Shaping a minibinder against a bacterial cupin

A phenylalanine sits in a loop of the bacterial protein Cupin, with two prolines and a glycine before it and a tryptophan and a tyrosine after it. This ring-rich loop, a nearby acidic loop and parts of the neighboring strands form the target site for a helical minibinder of 90 residues. All the structures here are computed rather than measured, so every effect on binding is a prediction too.

Target sequence: MDNLFAKLPPLTAPDETVRQLLSQPGLRIERIVSTGQSSPPGFWYDQAEGEWVLLVQGCANLRFEDEAQVRHLKAGDHVDIAPHRRHRVDWTSPDRVTIWLAVYYDAATASDSAPCCASEECFGKWSSAP

Starting binder: QFSRAEDARAARRLARLARRILRRGEAAVEALYRYMNRQGLGKRAHRFLFQVFRRVLQPEPDMEELRRAVRRNREYVEAVAEALEAVLRQ

Folding the sequences together gives this model.
């Protein structure tokens, strides 16, 4: 039996730690633990996989290149990151352990993506165009 | 594969390559990020590169700390080294 809160690194850990929880074709689930790490200057993630991420514990600043404001994440917040949507982590708290639960999924089937999140009436919400 | 000496050799190789990229400047670093993304390297490979960069950017890099990072990330050592070498050839 596994637990997201078990076997956590100390706050003094110099690097993020990653543990794979599940791996199968088209789907990976990882626990990521941050203790103050952030993305280096000039770096943006630009991945082919879709990624749904939940901040289970802690706090972090997640920045999308296409948004003017950084997103301040706290425990319970979750974000669906579309394939190739450029993002970076500006900050994670050095004062407590930040636990992310990340779900990576294949982008090959656009119809399986959540078409609209909020009040949209249709299935046709796509952000695949530049 | 689990040898301390092998981890240390990989750490020295990665440090030399990373330092060369960093000395070329921001454009080379950005080219490396684009190359790795284009090769489909995942976030774990990128995080490992960040561990390498953070250590070599210290005034006196802690090579034992880098060896331990290599030990934790052995499956990504060759992919990251190859990416660094590929960008240096450009």
């Amino acid at each position: 039996m596994d637990n997201l809160f078990a076997k956590l690194p100390p706050l003094t850990a110099p690097d993020e730690t990653v543990r794979q929880l599940l791996s199968q074709p088209g789907l990976r689930i990882e626990r990521i633990v941050s203790t103050g790490q952030s993305s280096p200057p000039g770096f943006w993630y630009d991945q082919a996989e879709g990624e749904w991420v939940l901040l289970v514990q802690g706090c972090a600043n997640l920045r999308f290149e296409d948004e003017a404001q950084v997103r301040h994440l706290k425990a319970g917040d979750h974000v669906d990151i579309a394939p190739h949507r450029r993002h970076r982590v500006d900050w994670t708290s050095p004062d407590r352990v930040t636990i992310w639960l990340a779900v990576y999924y294949d982008a090959a089937t656009a119809s399986d993506s959540a078409p609209c999140c909020a009040s949209e009436e249709c299935f046709g919400k796509w952000s695949s165009a530049p | 594969q689990f040898s301390r000496a092998e981890d240390a050799r990989a750490a020295r190789r990665l440090a030399r390559l990373a330092r060369r990229i960093l000395r070329r400047g921001e454009a080379a670093v950005e080219a490396l990020y684009r190359y790795m993304n284009r090769q489909g390297l995942g976030k774990r490979a990128h995080r490992f590169l960040f561990q390498v960069f953070r250590r070599v950017l210290q005034p006196e890099p802690d090579m034992e700390e880098l060896r331990r990072a290599v030990r934790r990330n052995r499956e990504y050592v060759e992919a990251v080294a190859e990416a660094l070498e590929a960008v240096l050839r450009q």

That phenylalanine is the target's F43. In the starting model it touches Y33 from the binder's second helix, along with H46 and F50 from the third. Each step mutates the binder and compares the result with the baseline, the best design so far.

What happens with R44->V, on the binder's third helix? Prediction: affinity falls. The arginine only grazes the target's strand residues V18 and E30, and valine does the same, so the contacts do not explain the loss. A long, positive side chain may simply be a better neighbor for the acidic E30. The baseline keeps R44.

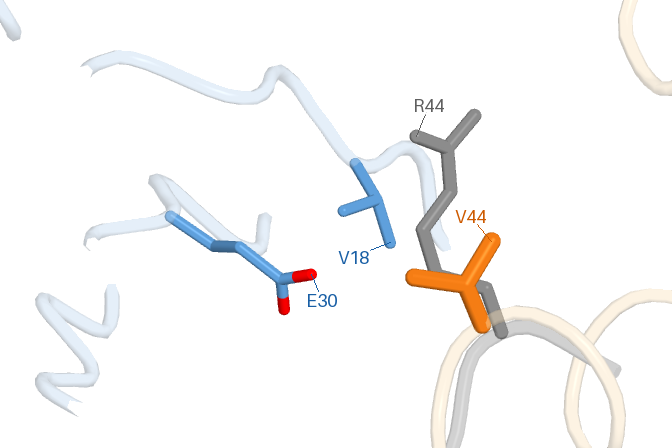
R44->V beside the target's V18 and E30, with the old side chain in gray, the new one in orange and target residues in blue. Only one of the repeated predictions is pictured each time, with dashes for its possible hydrogen bonds; the text counts only contacts that most of the models share.

What does K43->L do, one position earlier? Prediction: affinity falls sharply. The lysine lies against the target's Y45 and Y104, forms a salt bridge with E51 and makes a hydrogen bond to H87. Leucine still meets the tyrosines and also touches the target's Q47, but it has no charged tip for E51 or H87, which is the likely cost. Elsewhere, the binder's R47 leaves the target's I32, and the binder's R34 comes near a like charge, the target's R86. K43 stays.

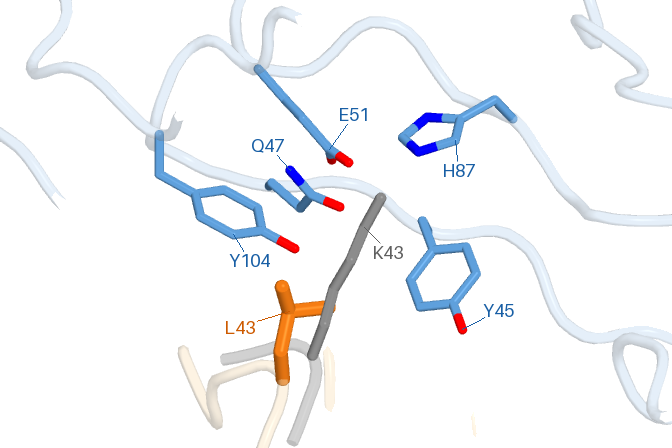
K43->L among the target's Y45, Q47, E51, H87 and Y104.

How does F50->M fare, further along the same helix? Prediction: it lowers affinity. Both side chains rest against the target's P40 and F43, but a flexible methionine probably fits those rings less snugly than a flat phenylalanine does. The binder's Y33 also loses touch with the target's G42. The mutation is dropped.

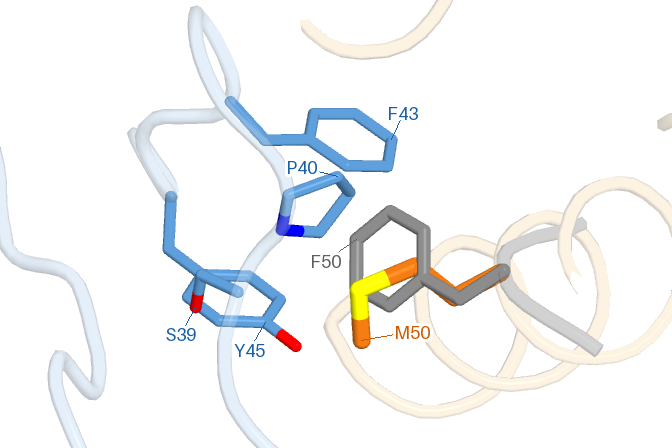
F50->M with the target's S39, P40, F43 and Y45.

And K43->M? Prediction: a large fall in affinity. The model cannot place this variant on the target with confidence, so there are no new contacts to interpret. Methionine is unbranched like lysine but has no charge, which suggests that shape alone cannot replace the bonds to the target's E51 and H87. The lysine remains.

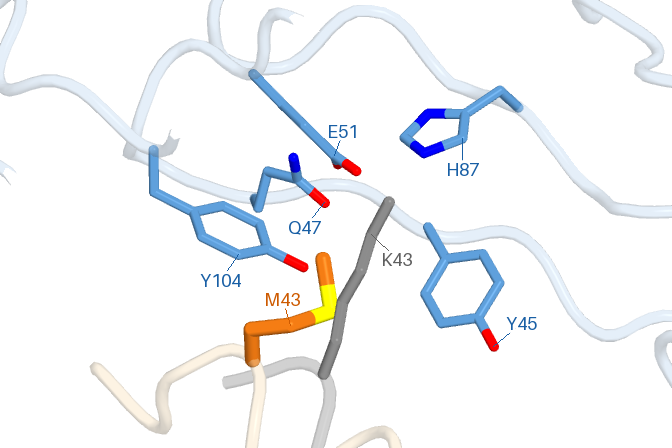
K43->M shown with the target's Y45, Q47, E51, H87 and Y104.

What comes of H46->I, in the third helix? Prediction: affinity holds about level. Histidine leans on the target's F43, and isoleucine takes over that contact. The polar nitrogens of histidine therefore seem dispensable here, although a branched hydrocarbon offers no clear advantage. The baseline is unchanged.

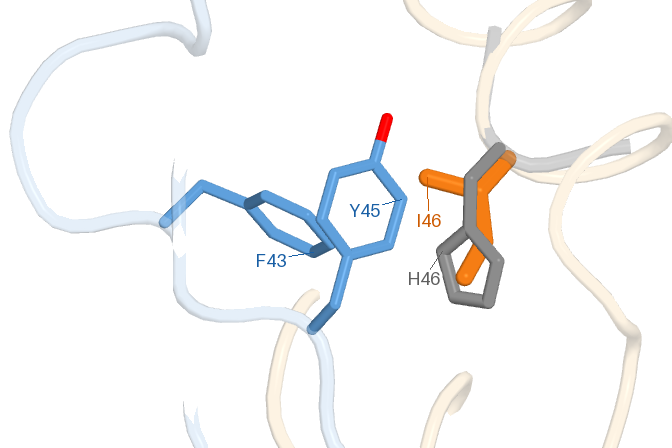
H46->I next to the target's F43 and Y45.

How does the binder respond to R44->W? Prediction: affinity falls. Where arginine only brushes the target's V18 and E30, tryptophan settles against them and makes a hydrogen bond to E30. The closer contact does not account for the result. Tryptophan and valine both remove a positive charge near E30, and that may matter more than added surface. R44 is retained.

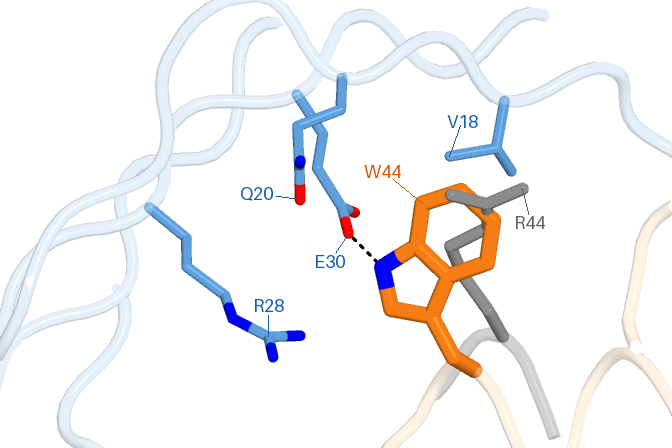
R44->W near the target's V18, Q20, R28 and E30.

What about reversing a charge with K43->E? Prediction: affinity falls steeply. No reliable bound arrangement emerges, so any explanation rests on the lysine's contacts. In the same place, glutamate would bring a negative charge toward the target's E51, turning an attraction into a repulsion. The baseline again keeps K43.

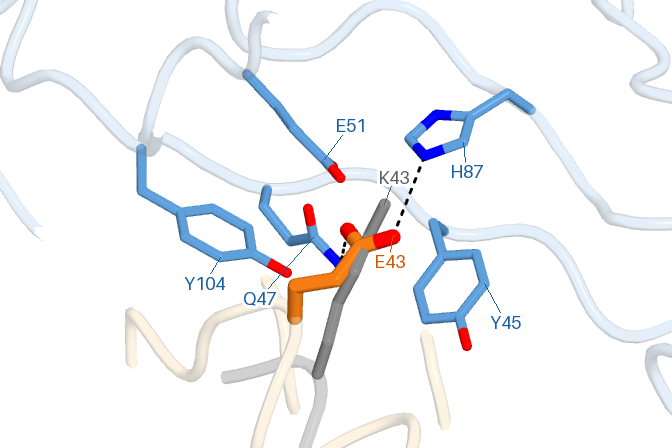
K43->E with the target's Y45, Q47, E51, H87 and Y104.

What follows from R54->P, late in the third helix? Prediction: affinity rises. The arginine touches the target's P14, makes a hydrogen bond to its backbone and forms a salt bridge with D15. Proline has no lasting contact with the target, and the binder's E65 now sits near the similarly charged D15.

These changes do not explain the gain. Proline restricts the backbone and cannot donate a helical hydrogen bond, so it might reshape this end of the helix in a useful way, but that is conjecture. R54->P joins the baseline for the steps that follow.

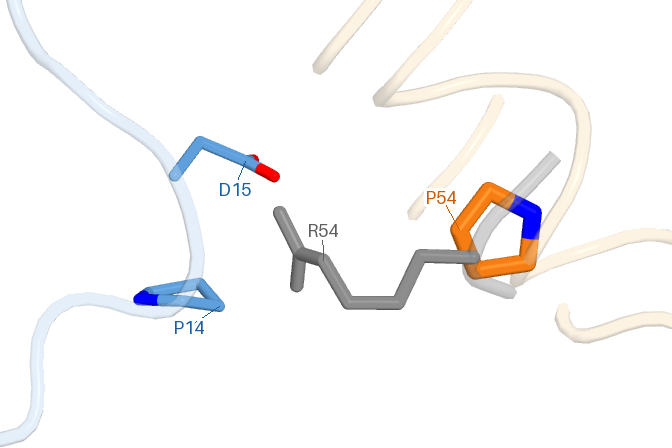
R54->P beside the target's P14 and D15.

Where does N37->Y lead, on the second helix? Prediction: to much lower affinity. In the current baseline, asparagine makes hydrogen bonds to the backbone of the target's W44 and D46. Tyrosine keeps the bond to D46 and spreads over F43, Y45, D46 and Q47, but loses the bond to W44. The binder's R47 also gains a salt bridge to the target's E30 and a hydrogen bond to Y104. Even so, a small amide matched to the loop's backbone appears to be worth more than the extra contact. N37 stays.

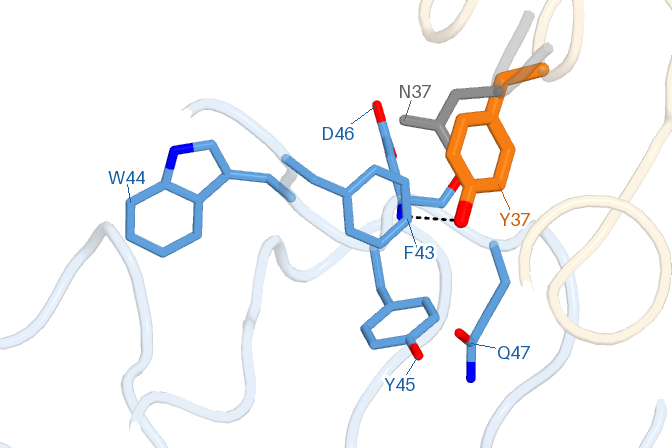
N37->Y along the target's F43, W44, Y45, D46 and Q47.

What is the effect of R47->Y, in the middle of the third helix? Prediction: affinity falls a long way. Arginine pairs with the target's E16 and lies against I32. Tyrosine touches V18 and I32 but no longer engages E16, and the binder's Y33 slips off the target's G42. A broad, rigid ring may be unable to follow the path of a flexible chain. The mutation is set aside.

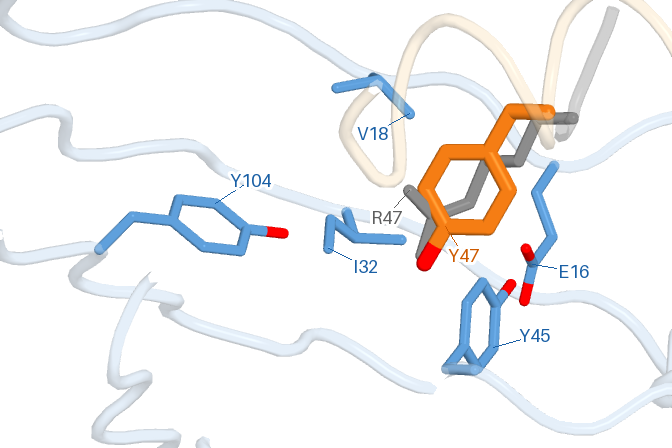
R47->Y among the target's E16, V18, I32, Y45 and Y104.

How does A69->L play out on the fourth helix? Prediction: affinity is essentially unchanged. Neither residue makes sustained contact with the target. The binder's R47 picks up the target's V18, while the target's D15 loses both its salt bridge to the binder's R72 and its unfavorable closeness to the binder's E65. Those changes may roughly cancel. The baseline keeps A69.

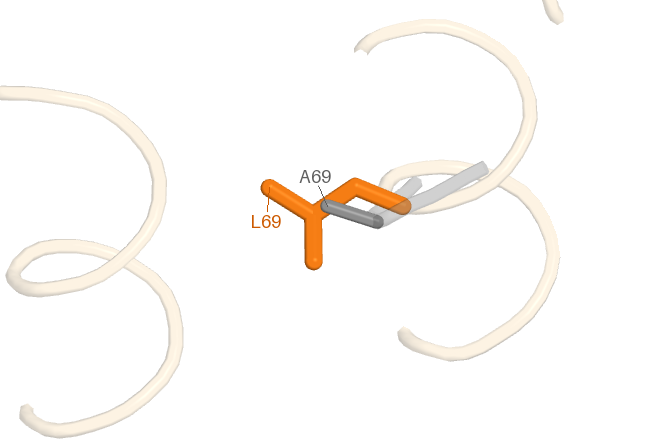
A69->L on the binder, with no target residue near enough to draw.

What does Q51->R bring to the third helix? Prediction: a sharp fall in affinity. Glutamine rests against the target's D15, and arginine keeps that contact while adding a salt bridge. However, the binder's R72 loses its own bridge to D15. The new arginine may be competing for an aspartate that already has positive partners, crowding like charges together. Q51 remains.

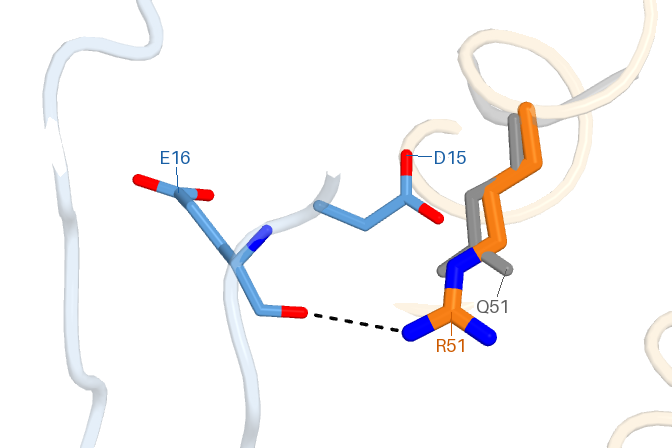
Q51->R facing the target's D15 and E16.

What if the mutation is R47->M? Prediction: affinity stays about the same. Methionine gives up the salt bridge with the target's E16 and the contact with I32, and lies along E16 and V18 instead. Set beside the tyrosine result, this suggests that a long, flexible chain reaching E16 matters more here than the charge. With no clear gain, the baseline keeps R47.

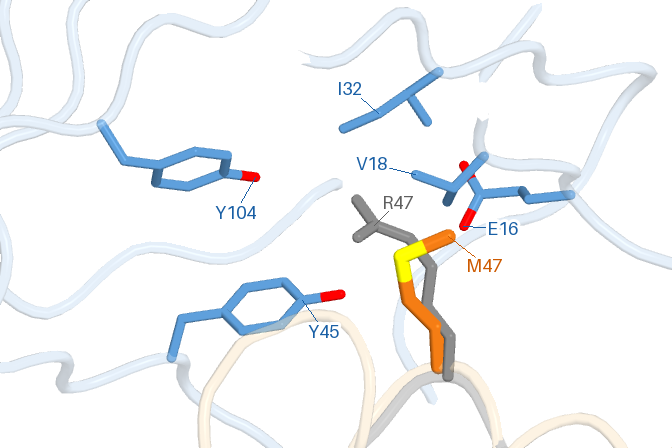
R47->M with the target's E16, V18, I32, Y45 and Y104.

How does Y33->W turn out, back on the second helix? Prediction: affinity falls heavily. Tyrosine fits against the target's G42 and F43. Tryptophan touches F43 and D46 instead, and the binder shifts on the target. Glycine lets a ring come very close to the backbone, and the larger indole probably cannot use that space without moving its surroundings. Y33 is kept.

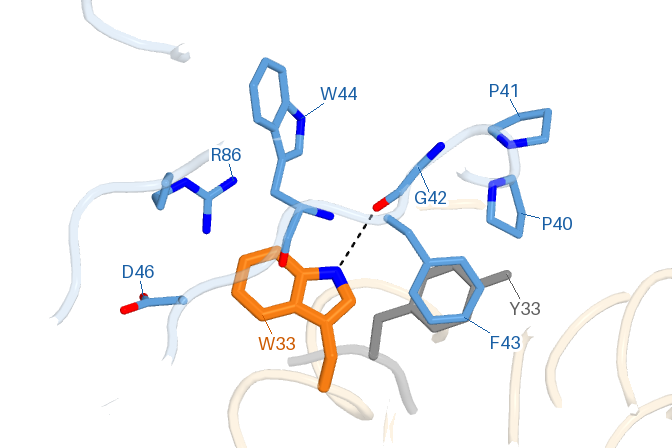
Y33->W near the target's P40, P41, G42, F43, W44, D46 and R86.

What happens on shortening a side chain with Q51->A? Prediction: affinity falls. Alanine hardly reaches the target's D15, where glutamine makes a solid contact. The binder's E65 is no longer close to D15 either, but any relief from repulsion seems too small to compensate. Together with the arginine result, this points to a neutral side chain of moderate length, and the glutamine stays.

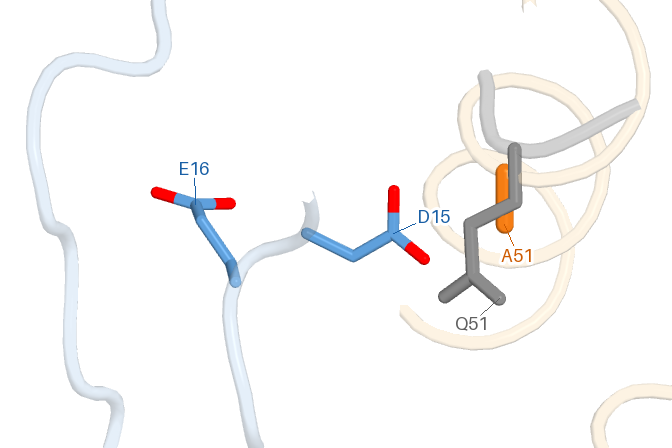
Q51->A opposite the target's D15 and E16.

And what of F50->T? Prediction: affinity ends up far lower. Threonine touches the target's F43 and Y45 but lacks phenylalanine's contact with P40, and the binder settles in a different position. Its E26 now meets the target's G42 and its Y33 meets the target's W44, while its N37 loses the hydrogen bond to the W44 backbone. Since methionine costs less than threonine, hydrophobic bulk probably helps seat the binder, with a ring doing it best. F50 remains.

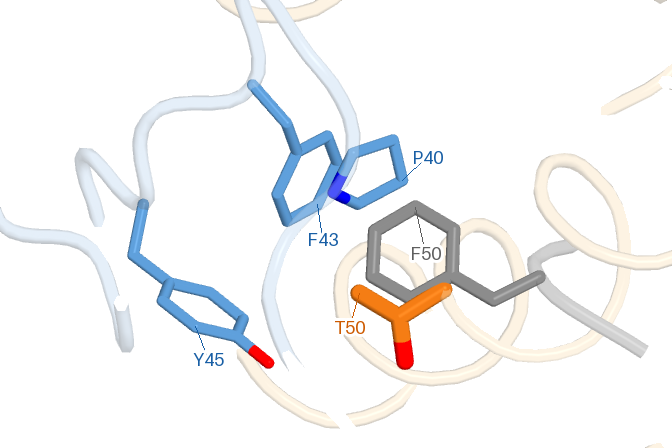
F50->T beside the target's P40, F43 and Y45.

What does R4->L do on the first helix? Prediction: no appreciable change in affinity. Neither arginine nor leucine has a stable contact with the target, so exchanging a charge for a hydrophobic group here presumably leaves the interface alone. The mutation is not carried forward.

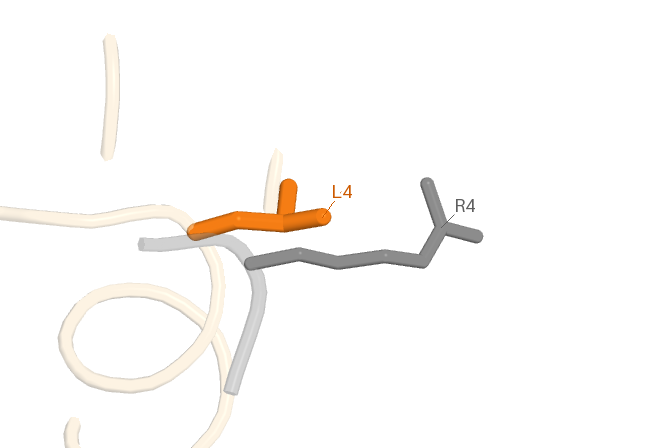
R4->L on the binder, with no target residue close enough to show.

How does R47->A compare with the baseline? Prediction: affinity falls by a wide margin. Alanine loses the salt bridge to the target's E16 and the contact with I32, and finds no steady partner in their place. The binder's E65 also ceases to sit near the target's D15. Because uncharged methionine is tolerated, the likely problem is the loss of side-chain length across this part of the target. R47 stays.

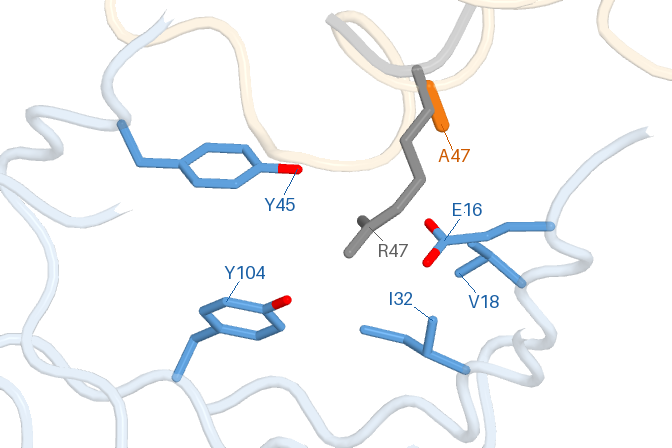
R47->A shown with the target's E16, V18, I32, Y45 and Y104.

What is the result of H46->F? Prediction: affinity rises. In the current baseline, histidine touches the target's F43 and Y45, and phenylalanine has the same partners. The gain probably comes from the quality of the fit, with a larger, less polar ring lying against aromatic neighbors. Isoleucine made little difference on the earlier baseline, so hydrophobicity alone seems insufficient. H46->F is carried forward.

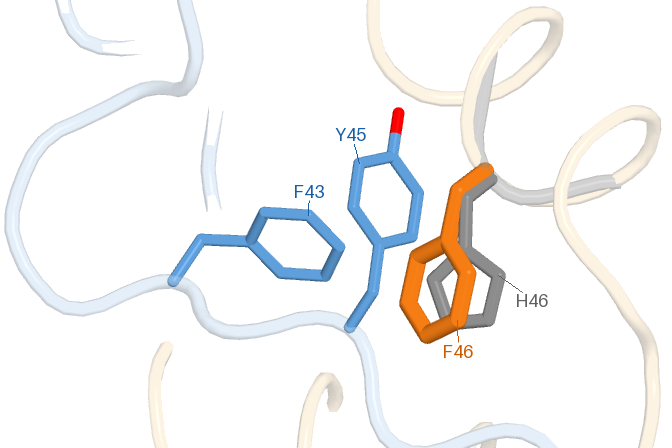
H46->F next to the target's F43 and Y45.

The best design is H46->F + R54->P. Its predicted affinity is far above that of the starting binder, and its interface is modeled with confidence.

Final binder: QFSRAEDARAARRLARLARRILRRGEAAVEALYRYMNRQGLGKRAFRFLFQVFPRVLQPEPDMEELRRAVRRNREYVEAVAEALEAVLRQ

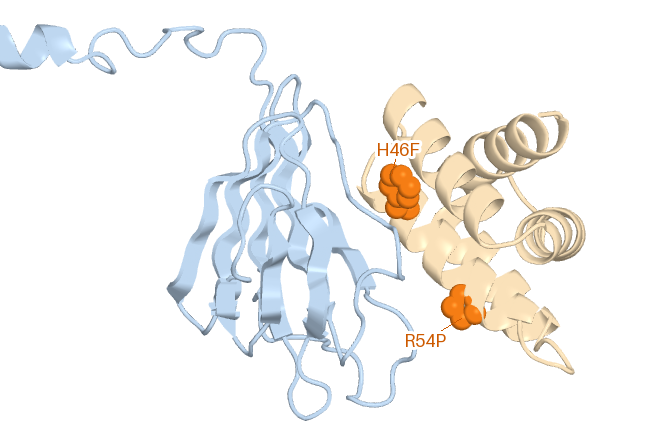
The whole final complex, with the target in pale blue, the binder in pale orange and the side chains from H46->F + R54->P as orange spheres.

The predictions favor a binder that surrounds the target's F43 with well-sized aromatic rings: tyrosine at binder position 33 and phenylalanine at 46 and 50. Beside them, the binder's small N37 bonds to the backbone of the same loop. Its K43 reaches past the target's Y45 and Y104 to E51 and H87, and every replacement tried there, hydrophobic or acidic, greatly lowers predicted affinity.

Toward the target's strands and acidic loop, the models prefer a long, flexible side chain at binder position 47, either arginine or methionine, and a neutral glutamine at 51. They favor arginine at 44, which forms a salt bridge with the target's E30 in the final model. Proline is preferred to arginine at 54 for reasons the contacts leave open, while leucine at 4 or 69 makes little difference.

The changes to avoid, by these predictions, are larger side chains at binder positions 33 and 37, small ones at 47 and 50, a rigid ring at 47 and another positive charge at 51. On this target, an added hydrogen bond or salt bridge can come with lower predicted affinity, so each new contact has to be weighed against what it displaces.